User: My target is a type III effector from Candidatus Thioglobus sp.: MKFEDLIALIDDDYYHTPASFTNGEVENAADENQGSAKLFCFAAIHQLSQLEALHCFGQYYQEVLNDPKGDSHANIRNFMTYGWEGLKFESPVLDRK

My starting minibinder is: QSEFEKLMKNPILRADYKIFYILKLIKLEVAVENLSEEEREKRIKEGMAGLPEEFVEYVKKTQ

Predicted starting complex, target first:
Amino acid sequence: MKFEDLIALIDDDYYHTPASFTNGEVENAADENQGSAKLFCFAAIHQLSQLEALHCFGQYYQEVLNDPKGDSHANIRNFMTYGWEGLKFESPVLDRK
Amino acid sequence: QSEFEKLMKNPILRADYKIFYILKLIKLEVAVENLSEEEREKRIKEGMAGLPEEFVEYVKKTQ
Repeated sequence: MKFEDLIALIDDDYYHTPASFTNGEVENAADENQGSAKLFCFAAIHQLSQLEALHCFGQYYQEVLNDPKGDSHANIRNFMTYGWEGLKFESPVLDRK
Repeated sequence: QSEFEKLMKNPILRADYKIFYILKLIKLEVAVENLSEEEREKRIKEGMAGLPEEFVEYVKKTQ
């Protein structure tokens, strides 16, 4: 499964309202990383585990696993470290159509 | 086939089925994470085989 396949499904079935969010040590403005915001909100709505949500990142999660000492994909790396407890959204970003 | 086509004409049921499909795929991917690539592909193909082929092709076409 590719990340873009999930985002396309989310965009088909949900309205997206951008919002800022904190993910571990990463601060994301409302105009930053909104694909990640959608993914995290979708995973929370459907009560996915940390590992299940990581698999929703698709090829980008695999890139992190293949480069564990790198600094790419900060939101994936921080979610691996801090999990659900490290996520704080200013407001929800998805609303079911 | 006609029951599947009736399902896909209802936008609420179609959306629910798409979400069910992707959630099933996500859970399979987690379950097979530690297997070889060849075994992961086999297990995912087997686990998804219970879904209607027309639904799988419909989802591919809407991508």

How does it sit on the target?

Expert: The structures and binding effects here may be plausible, but all are computed, not measured. The binder lays its second helix across the target. Its Ile22, Leu23, Leu25, Ile26 and Val30 form a greasy strip against target residues including Met1, Leu9, Phe42 and Cys56.

Around that strip, binder Asp16, Lys18 and Lys27 form salt bridges with target Arg96, Asp12 and Glu52, respectively. Binder Glu29 hydrogen-bonds to the backbone of target Met1, and binder Glu33 to target His55.

User: Would Lys18Arg/Ile26Val/Glu33Ala be a step backward for this binder?

Expert: No, a large predicted step forward, making this variant the running best. Arg18 keeps the bridge to target Asp12 and adds packing there and on target Leu9. The smaller Val26 retains its neighbours and adds target Leu48 and His55, while Ala33 gives up a hydrogen bond. Binder Ile19 and Ile22 gain target Tyr14 and Phe42, respectively. The helix may seat more snugly, though no single swap can take credit.

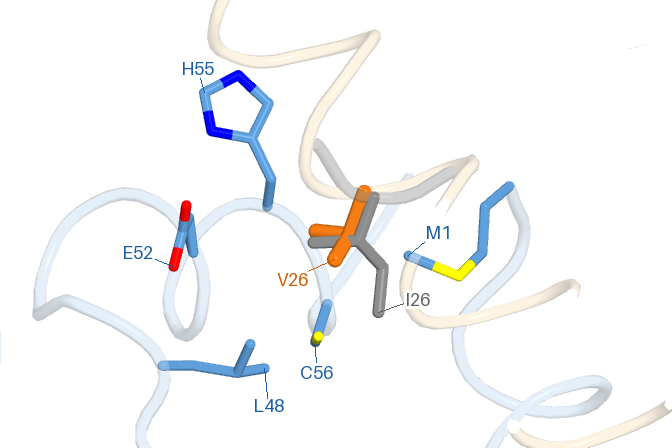
Ile26Val near target Met1, Glu52 and Cys56, with the old side chain gray, the new orange and target residues blue. Only one of the repeated predictions is pictured each time, with dashes for its possible hydrogen bonds; the discussion ignores those that don't recur across predictions.

User: If we make Asp16Arg/Arg18Lys/Gly50Asn on that running best, do we lose affinity?

Expert: Yes, predicted affinity falls sharply. Reversing the charge at binder position 16 removes the bridge to target Arg96, a plausible cause. Lys18 still bridges target Asp12 but packs less, binder Ile19 loses target Tyr14, and position 50 remains outside the interface.

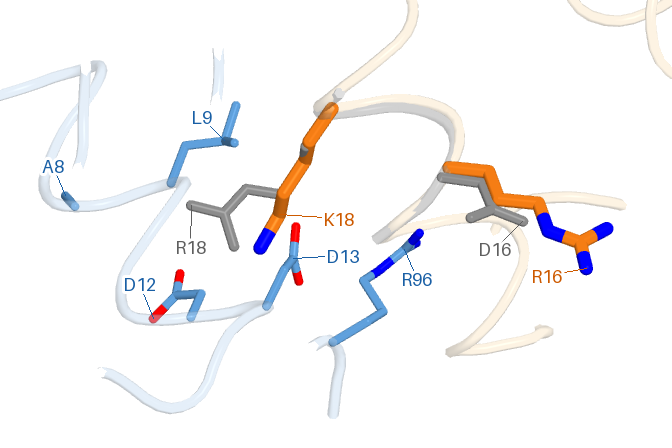
Arg18Lys and Asp16Arg near target Leu9, Asp12 and Arg96.

User: Does Ala15Gly/Glu29Ala/Val30Phe make this a weaker binder?

Expert: Yes, far weaker in prediction, with no reliable placement from which to read new contacts. Val30 sits against target Leu51, Glu52 and His55, where phenylalanine may be too bulky. Alanine cannot supply Glu29's side-chain hydrogen bond, and glycine tends to loosen helices.

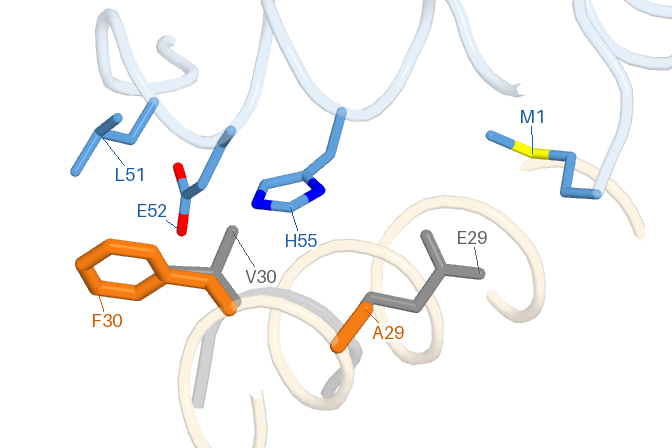
Val30Phe and Glu29Ala beside target Met1, Leu51 and His55.

User: Would Arg18Lys/Ile19Ala/Val30Glu be a step backward?

Expert: Yes, modelled binding worsens greatly, and the binder's position becomes uncertain. Alanine removes most of the side chain that Ile19 rests on target Tyr14 and Phe42. Glu30 would bring a negative charge beside target Glu52, so lost packing and repulsion may both contribute.

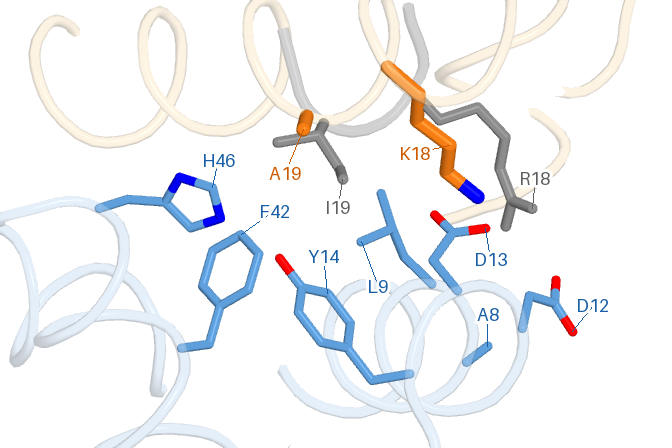
Arg18Lys and Ile19Ala laid onto the earlier pose, near target Asp12, Tyr14 and Phe42.

User: Do we lose affinity with Ile19Met/Glu29Leu/Val30Ser?

Expert: Yes, computed affinity drops steeply, and no dependable arrangement emerges. Methionine is greasy but more flexible than Ile19, serine offers less nonpolar surface than Val30, and leucine's side chain cannot hydrogen-bond to target Met1. Any of these could matter.

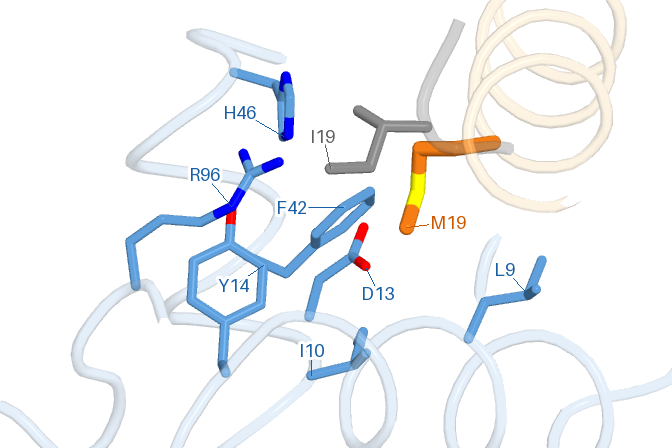
Ile19Met among target Tyr14, Phe42 and His46.

User: Can you tell me whether Ile19His/Ile22Asn/Lys27Tyr weakens the binder?

Expert: It is predicted to be much weaker, with its docking unresolved. In the running best, Ile22 nestles among target Met1, Leu6, Leu9 and Phe42. Polar groups at binder positions 19 and 22 probably suit this oily patch poorly, and tyrosine lacks the charge to pair with target Glu52.

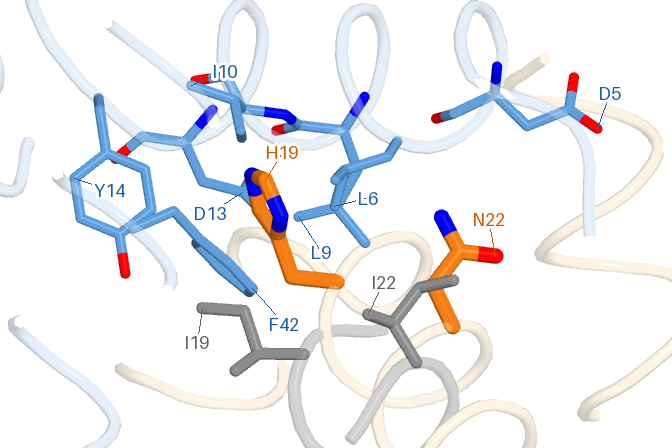
Ile19His and Ile22Asn laid onto the earlier pose, near target Leu6, Leu9 and Phe42.

User: Would Ile12Lys/Tyr21Lys/Gly50Asn set the binder back?

Expert: No, it is a predicted step forward and becomes the running best. Lys12 grazes target Arg96, where isoleucine makes no lasting contact, while positions 21 and 50 stay off the target. Binder Arg18 shifts its bridge from target Asp12 to Asp13. These contacts do not explain the gain.

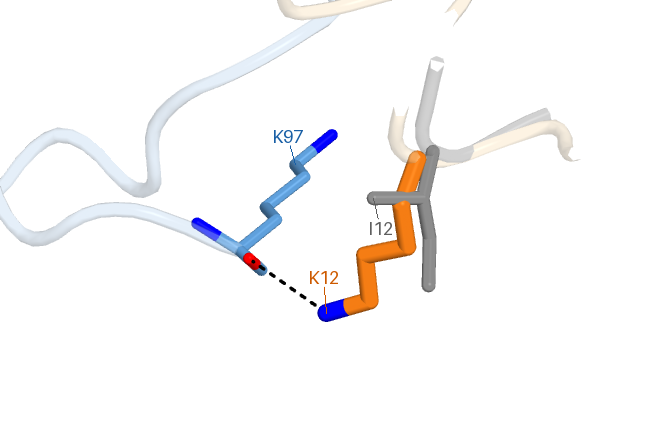
Ile12Lys with target Lys97.

User: If we make Ala15Trp/Arg18Trp/Glu29Val, does affinity fall?

Expert: Yes, predicted affinity falls a long way, and the binder has no clear resting place. The swaps remove the groups that bridge target Asp13 and hydrogen-bond to target Met1. Two large rings may also fit poorly beside the target's charged Asp13 and Arg96, which Ala15 only brushes.

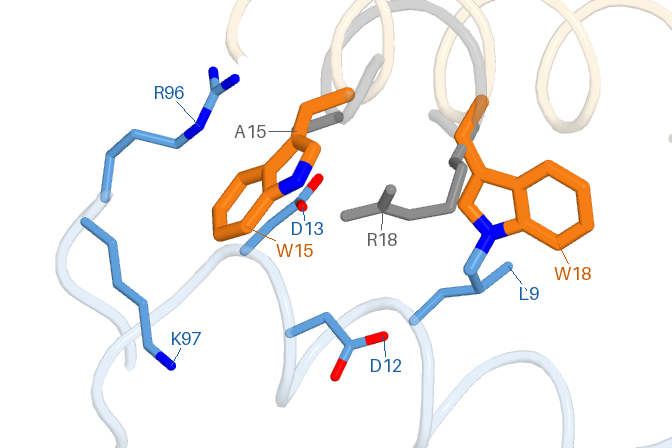
Ala15Trp and Arg18Trp near target Asp12, Asp13 and Arg96.

User: Is the Arg18His/Ile19Tyr/Val30Lys variant a weaker binder?

Expert: Yes, far weaker as modelled, without a trustworthy pose. Mostly neutral histidine is probably a poor substitute for arginine beside target Asp13. Tyrosine may crowd Ile19's site among target Tyr14, Phe42 and His46, and lysine puts a long, charged chain where compact Val30 fits.

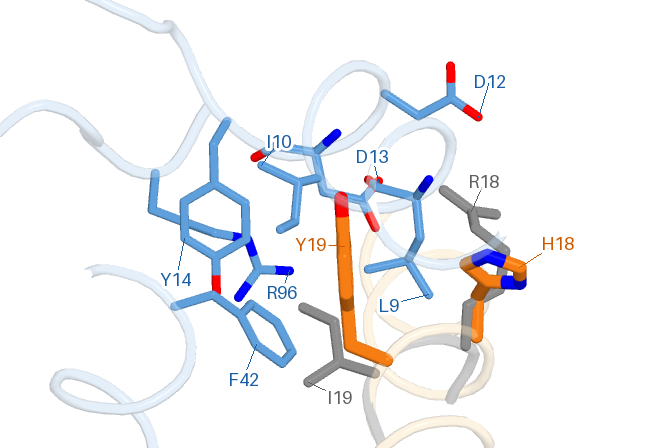
Ile19Tyr and Arg18His laid onto the earlier pose, near target Asp13, Tyr14 and Phe42.

User: Would Lys12Arg/Ile19Met/Lys27Arg be a step backward?

Expert: Yes, predicted binding worsens greatly. Arg27 keeps the bridge to target Glu52, and Arg18 gains one to target Asp12, but Arg12 brings its positive charge close to target Arg96. Met19 trades target Tyr14 for Asp13, and binder Ile22 loses target Phe42. Repulsion and poorer packing may outweigh the extra bridge, even though each swap preserves its residue's chemical class.

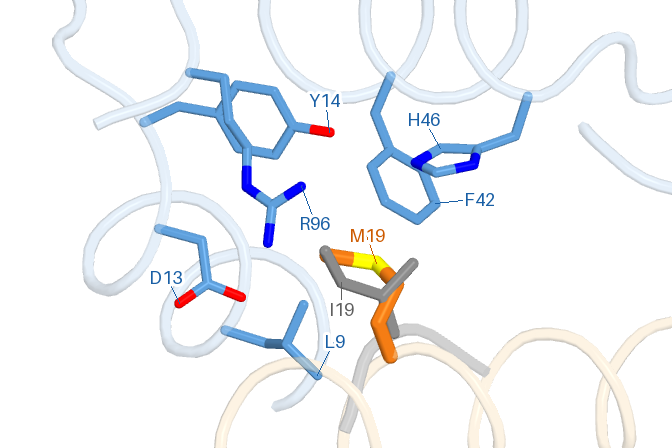
Ile19Met beside target Asp13, Tyr14 and Phe42.

User: Does Lys12Glu/Leu23Tyr/Glu29Phe cost us affinity?

Expert: Yes, a great deal by prediction, and the new contacts are uncertain. Leu23 lies against target Phe42, His46 and Leu48, where tyrosine may not fit, and phenylalanine cannot reproduce Glu29's hydrogen bond. Any attraction between Glu12 and target Arg96 appears insufficient to compensate.

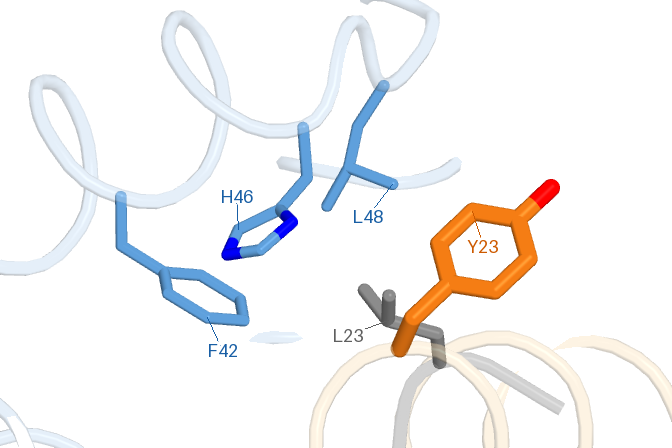
Leu23Tyr against target Phe42, His46 and Leu48.

User: I wonder whether Ala15Glu/Lys27His/Ala33Ser makes the binder weaker.

Expert: Yes, it is predicted to be weaker. Glu15 presses on target Asp13, turning a light touch into a meeting of negative charges. His27 replaces the salt bridge to target Glu52 with a hydrogen bond, while Ser33, like alanine, skims target His55. Binder Ile19 and Ile22 lose target Tyr14 and Phe42, respectively, suggesting that changes at the rim disturb the central packing.

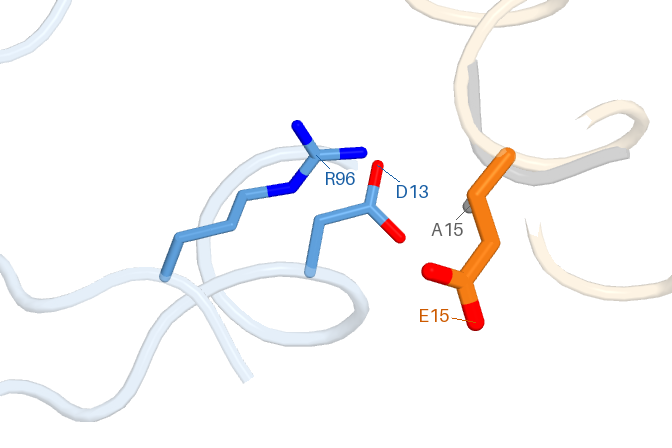
Ala15Glu near target Asp13 and Arg96.

User: Is Lys12Phe/Arg18Glu/Lys27Leu a step backward?

Expert: Yes, a large one in the predictions, leaving no convincing fit. Glu18 would face target Asp13 with a like charge, and Leu27 cannot bridge target Glu52. Losing both pairings seems likelier to matter than losing Lys12's faint contact.

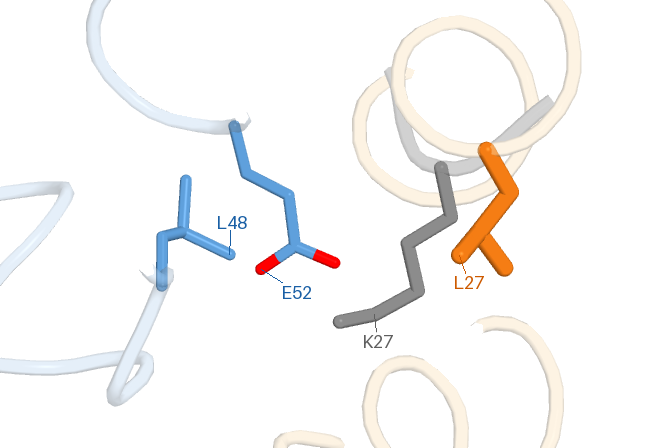
Lys27Leu beside target Leu48 and Glu52.

User: If we make Glu29Gly/Ala33Glu/Tyr58Phe, do we lose affinity?

Expert: Yes, expected affinity falls. Glu33 restores the hydrogen bond and packing with target His55, but Gly29 loses the bond to target Met1, and Ile22 slips off target Phe42. Binder position 58 stays clear of the target. The regained bond apparently cannot offset the other changes, which may include a floppier helix.

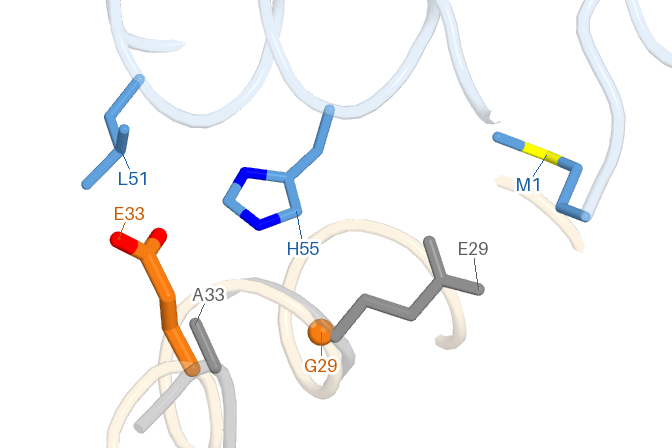
Ala33Glu and Glu29Gly near target Met1, Leu51 and His55.

User: Does Asp16Leu/Arg18Leu/Ile19Phe give a weaker binder?

Expert: Yes, a much weaker one in prediction, with no settled position. Leucines cannot form the bridges to target Arg96 and Asp13, and phenylalanine may be the wrong shape for Ile19's site. Extra greasy surface seems no substitute for matched charge and shape.

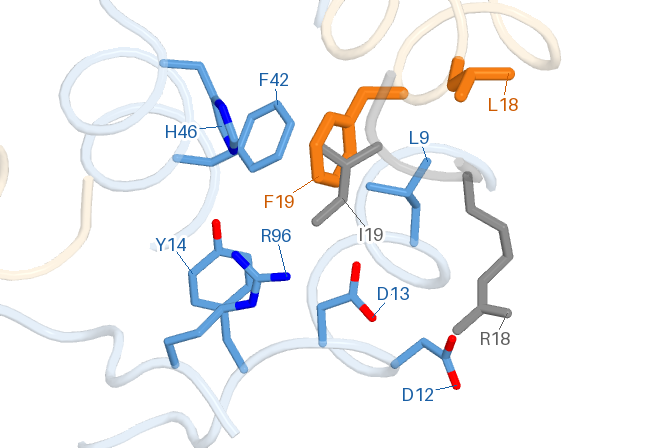
Ile19Phe and Arg18Leu near target Asp13, Tyr14 and Phe42.

User: Would Arg18Val/Ile19Thr/Leu23Tyr move the design backward?

Expert: Yes, computed binding is far worse, and the pose is in doubt. Valine cannot bridge target Asp13. Threonine branches like isoleucine but is smaller and more polar, and both it and Tyr23 would bring hydroxyls toward target Phe42, where burying them may be costly.

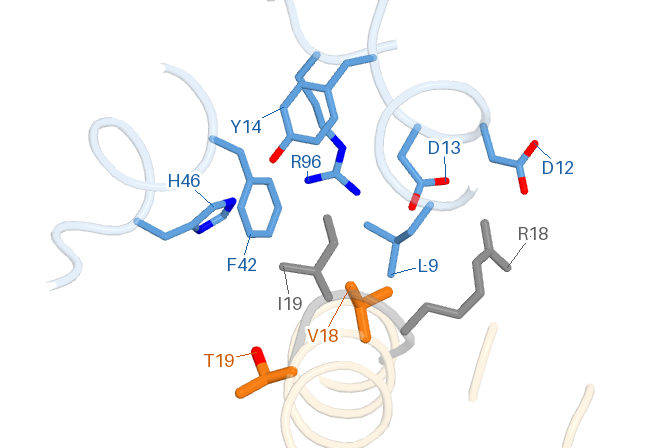
Ile19Thr and Arg18Val laid onto the earlier pose, near target Asp13, Tyr14 and Phe42.

User: Do we give up affinity with Ile19Ala/Val26Glu/Glu29Gly?

Expert: Yes, predicted affinity drops heavily, and the binder cannot be placed reliably. Val26 lies against target Met1, Glu52 and Cys56, so glutamate there would probably meet repulsion. The other swaps strip away side chains that supply packing and a hydrogen bond.

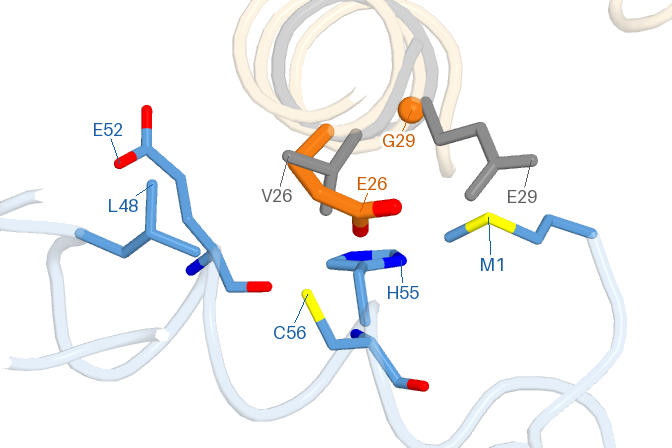
Val26Glu and Glu29Gly near target Met1, Glu52 and Cys56.

User: Can you tell me if Asp16Gln/Ile19Ala/Glu29Gly weakens binding?

Expert: Yes, modelled binding is far weaker. Gln16 lets go of target Arg96. Ala19 leaves target Tyr14, Phe42 and His46 and merely brushes target Leu9, while binder Ile22 also loses target Phe42. Gly29 exchanges the bond to target Met1 for a backbone hydrogen bond to target His55, and Arg18 gains a bridge to target Asp12. The new polar contacts apparently cannot make up the losses.

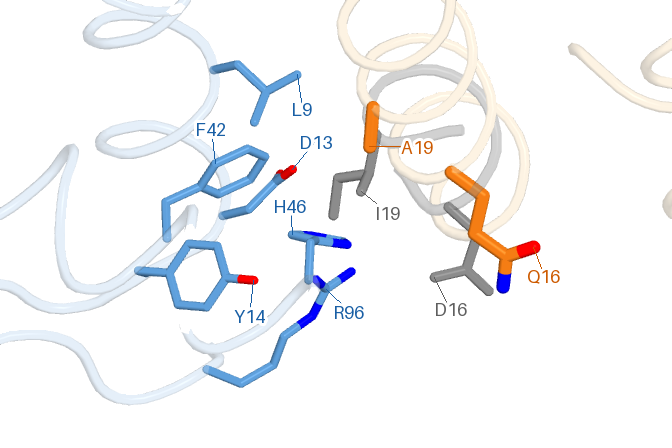
Ile19Ala and Asp16Gln near target Tyr14, Phe42 and Arg96.

User: Would Ala15Asp/Ile22Trp/Ala33Met be a step backward?

Expert: Yes, predicted binding worsens. Trp22 keeps isoleucine's partners and adds target Asp5 and Cys56, and Met33 reaches target Leu51 and His55. However, Asp15 sits against the like-charged target Asp13, and binder Arg18 switches from that residue to target Asp12. Binder Ile19 trades target Tyr14 for Leu9 and Asp13, and binder Glu29 loses its hydrogen bond. Repulsion or added bulk may be nudging the helix aside.

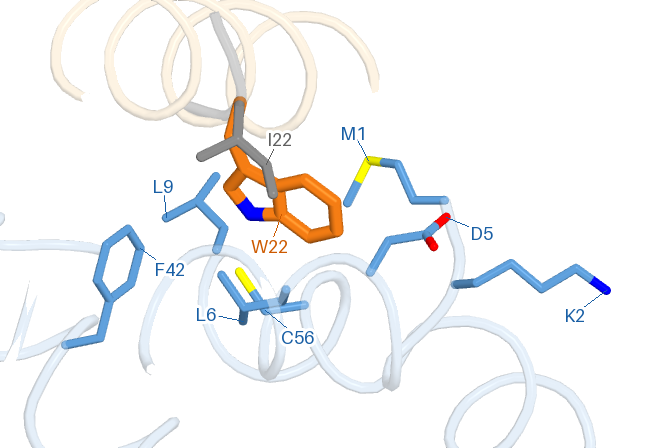
Ile22Trp among target Met1, Leu6, Leu9 and Phe42.

User: Which design is best overall, and what does this target want?

Expert: The best carries Lys18Arg/Ile26Val/Glu33Ala and Ile12Lys/Tyr21Lys/Gly50Asn. It has a confidently modelled interface and is predicted to bind far better than the start.

Its sequence is: QSEFEKLMKNPKLRADYRIFKILKLVKLEVAVANLSEEEREKRIKEGMANLPEEFVEYVKKTQ

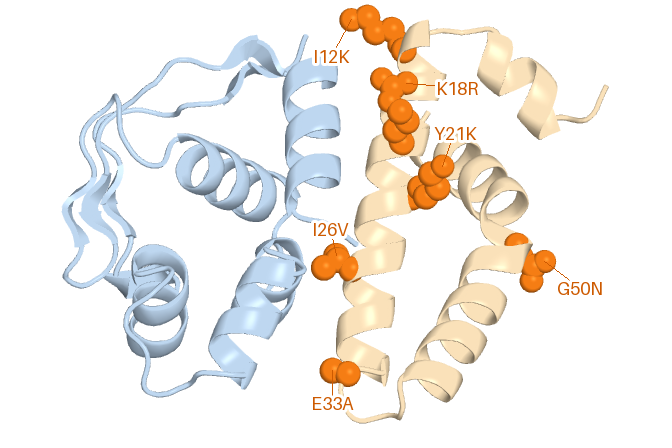
The final complex, with the target pale blue, the binder pale orange and side chains that differ from the start as orange spheres.

The predictions favor a helix with a strip of medium-sized aliphatic side chains. Binder Ile19, Ile22 and Leu23 gather around target Phe42, binder Val26 meets target Met1, Glu52 and Cys56, and binder Val30 meets target Leu51, Glu52 and His55.

Around the strip, they favor complementary polar groups: Asp16 for target Arg96, Arg18 for target Asp12 or Asp13, Lys27 for target Glu52, and Glu29 for the backbone of target Met1. Alanine suffices at binder positions 15 and 33.

Because the swaps come in groups, each position's preference is an inference. Still, the predictions argue against aromatic or polar replacements in the strip, shrinking or reshaping Ile19, placing an acid at binder position 15, and giving up the surrounding salt bridges or Glu29's hydrogen bond.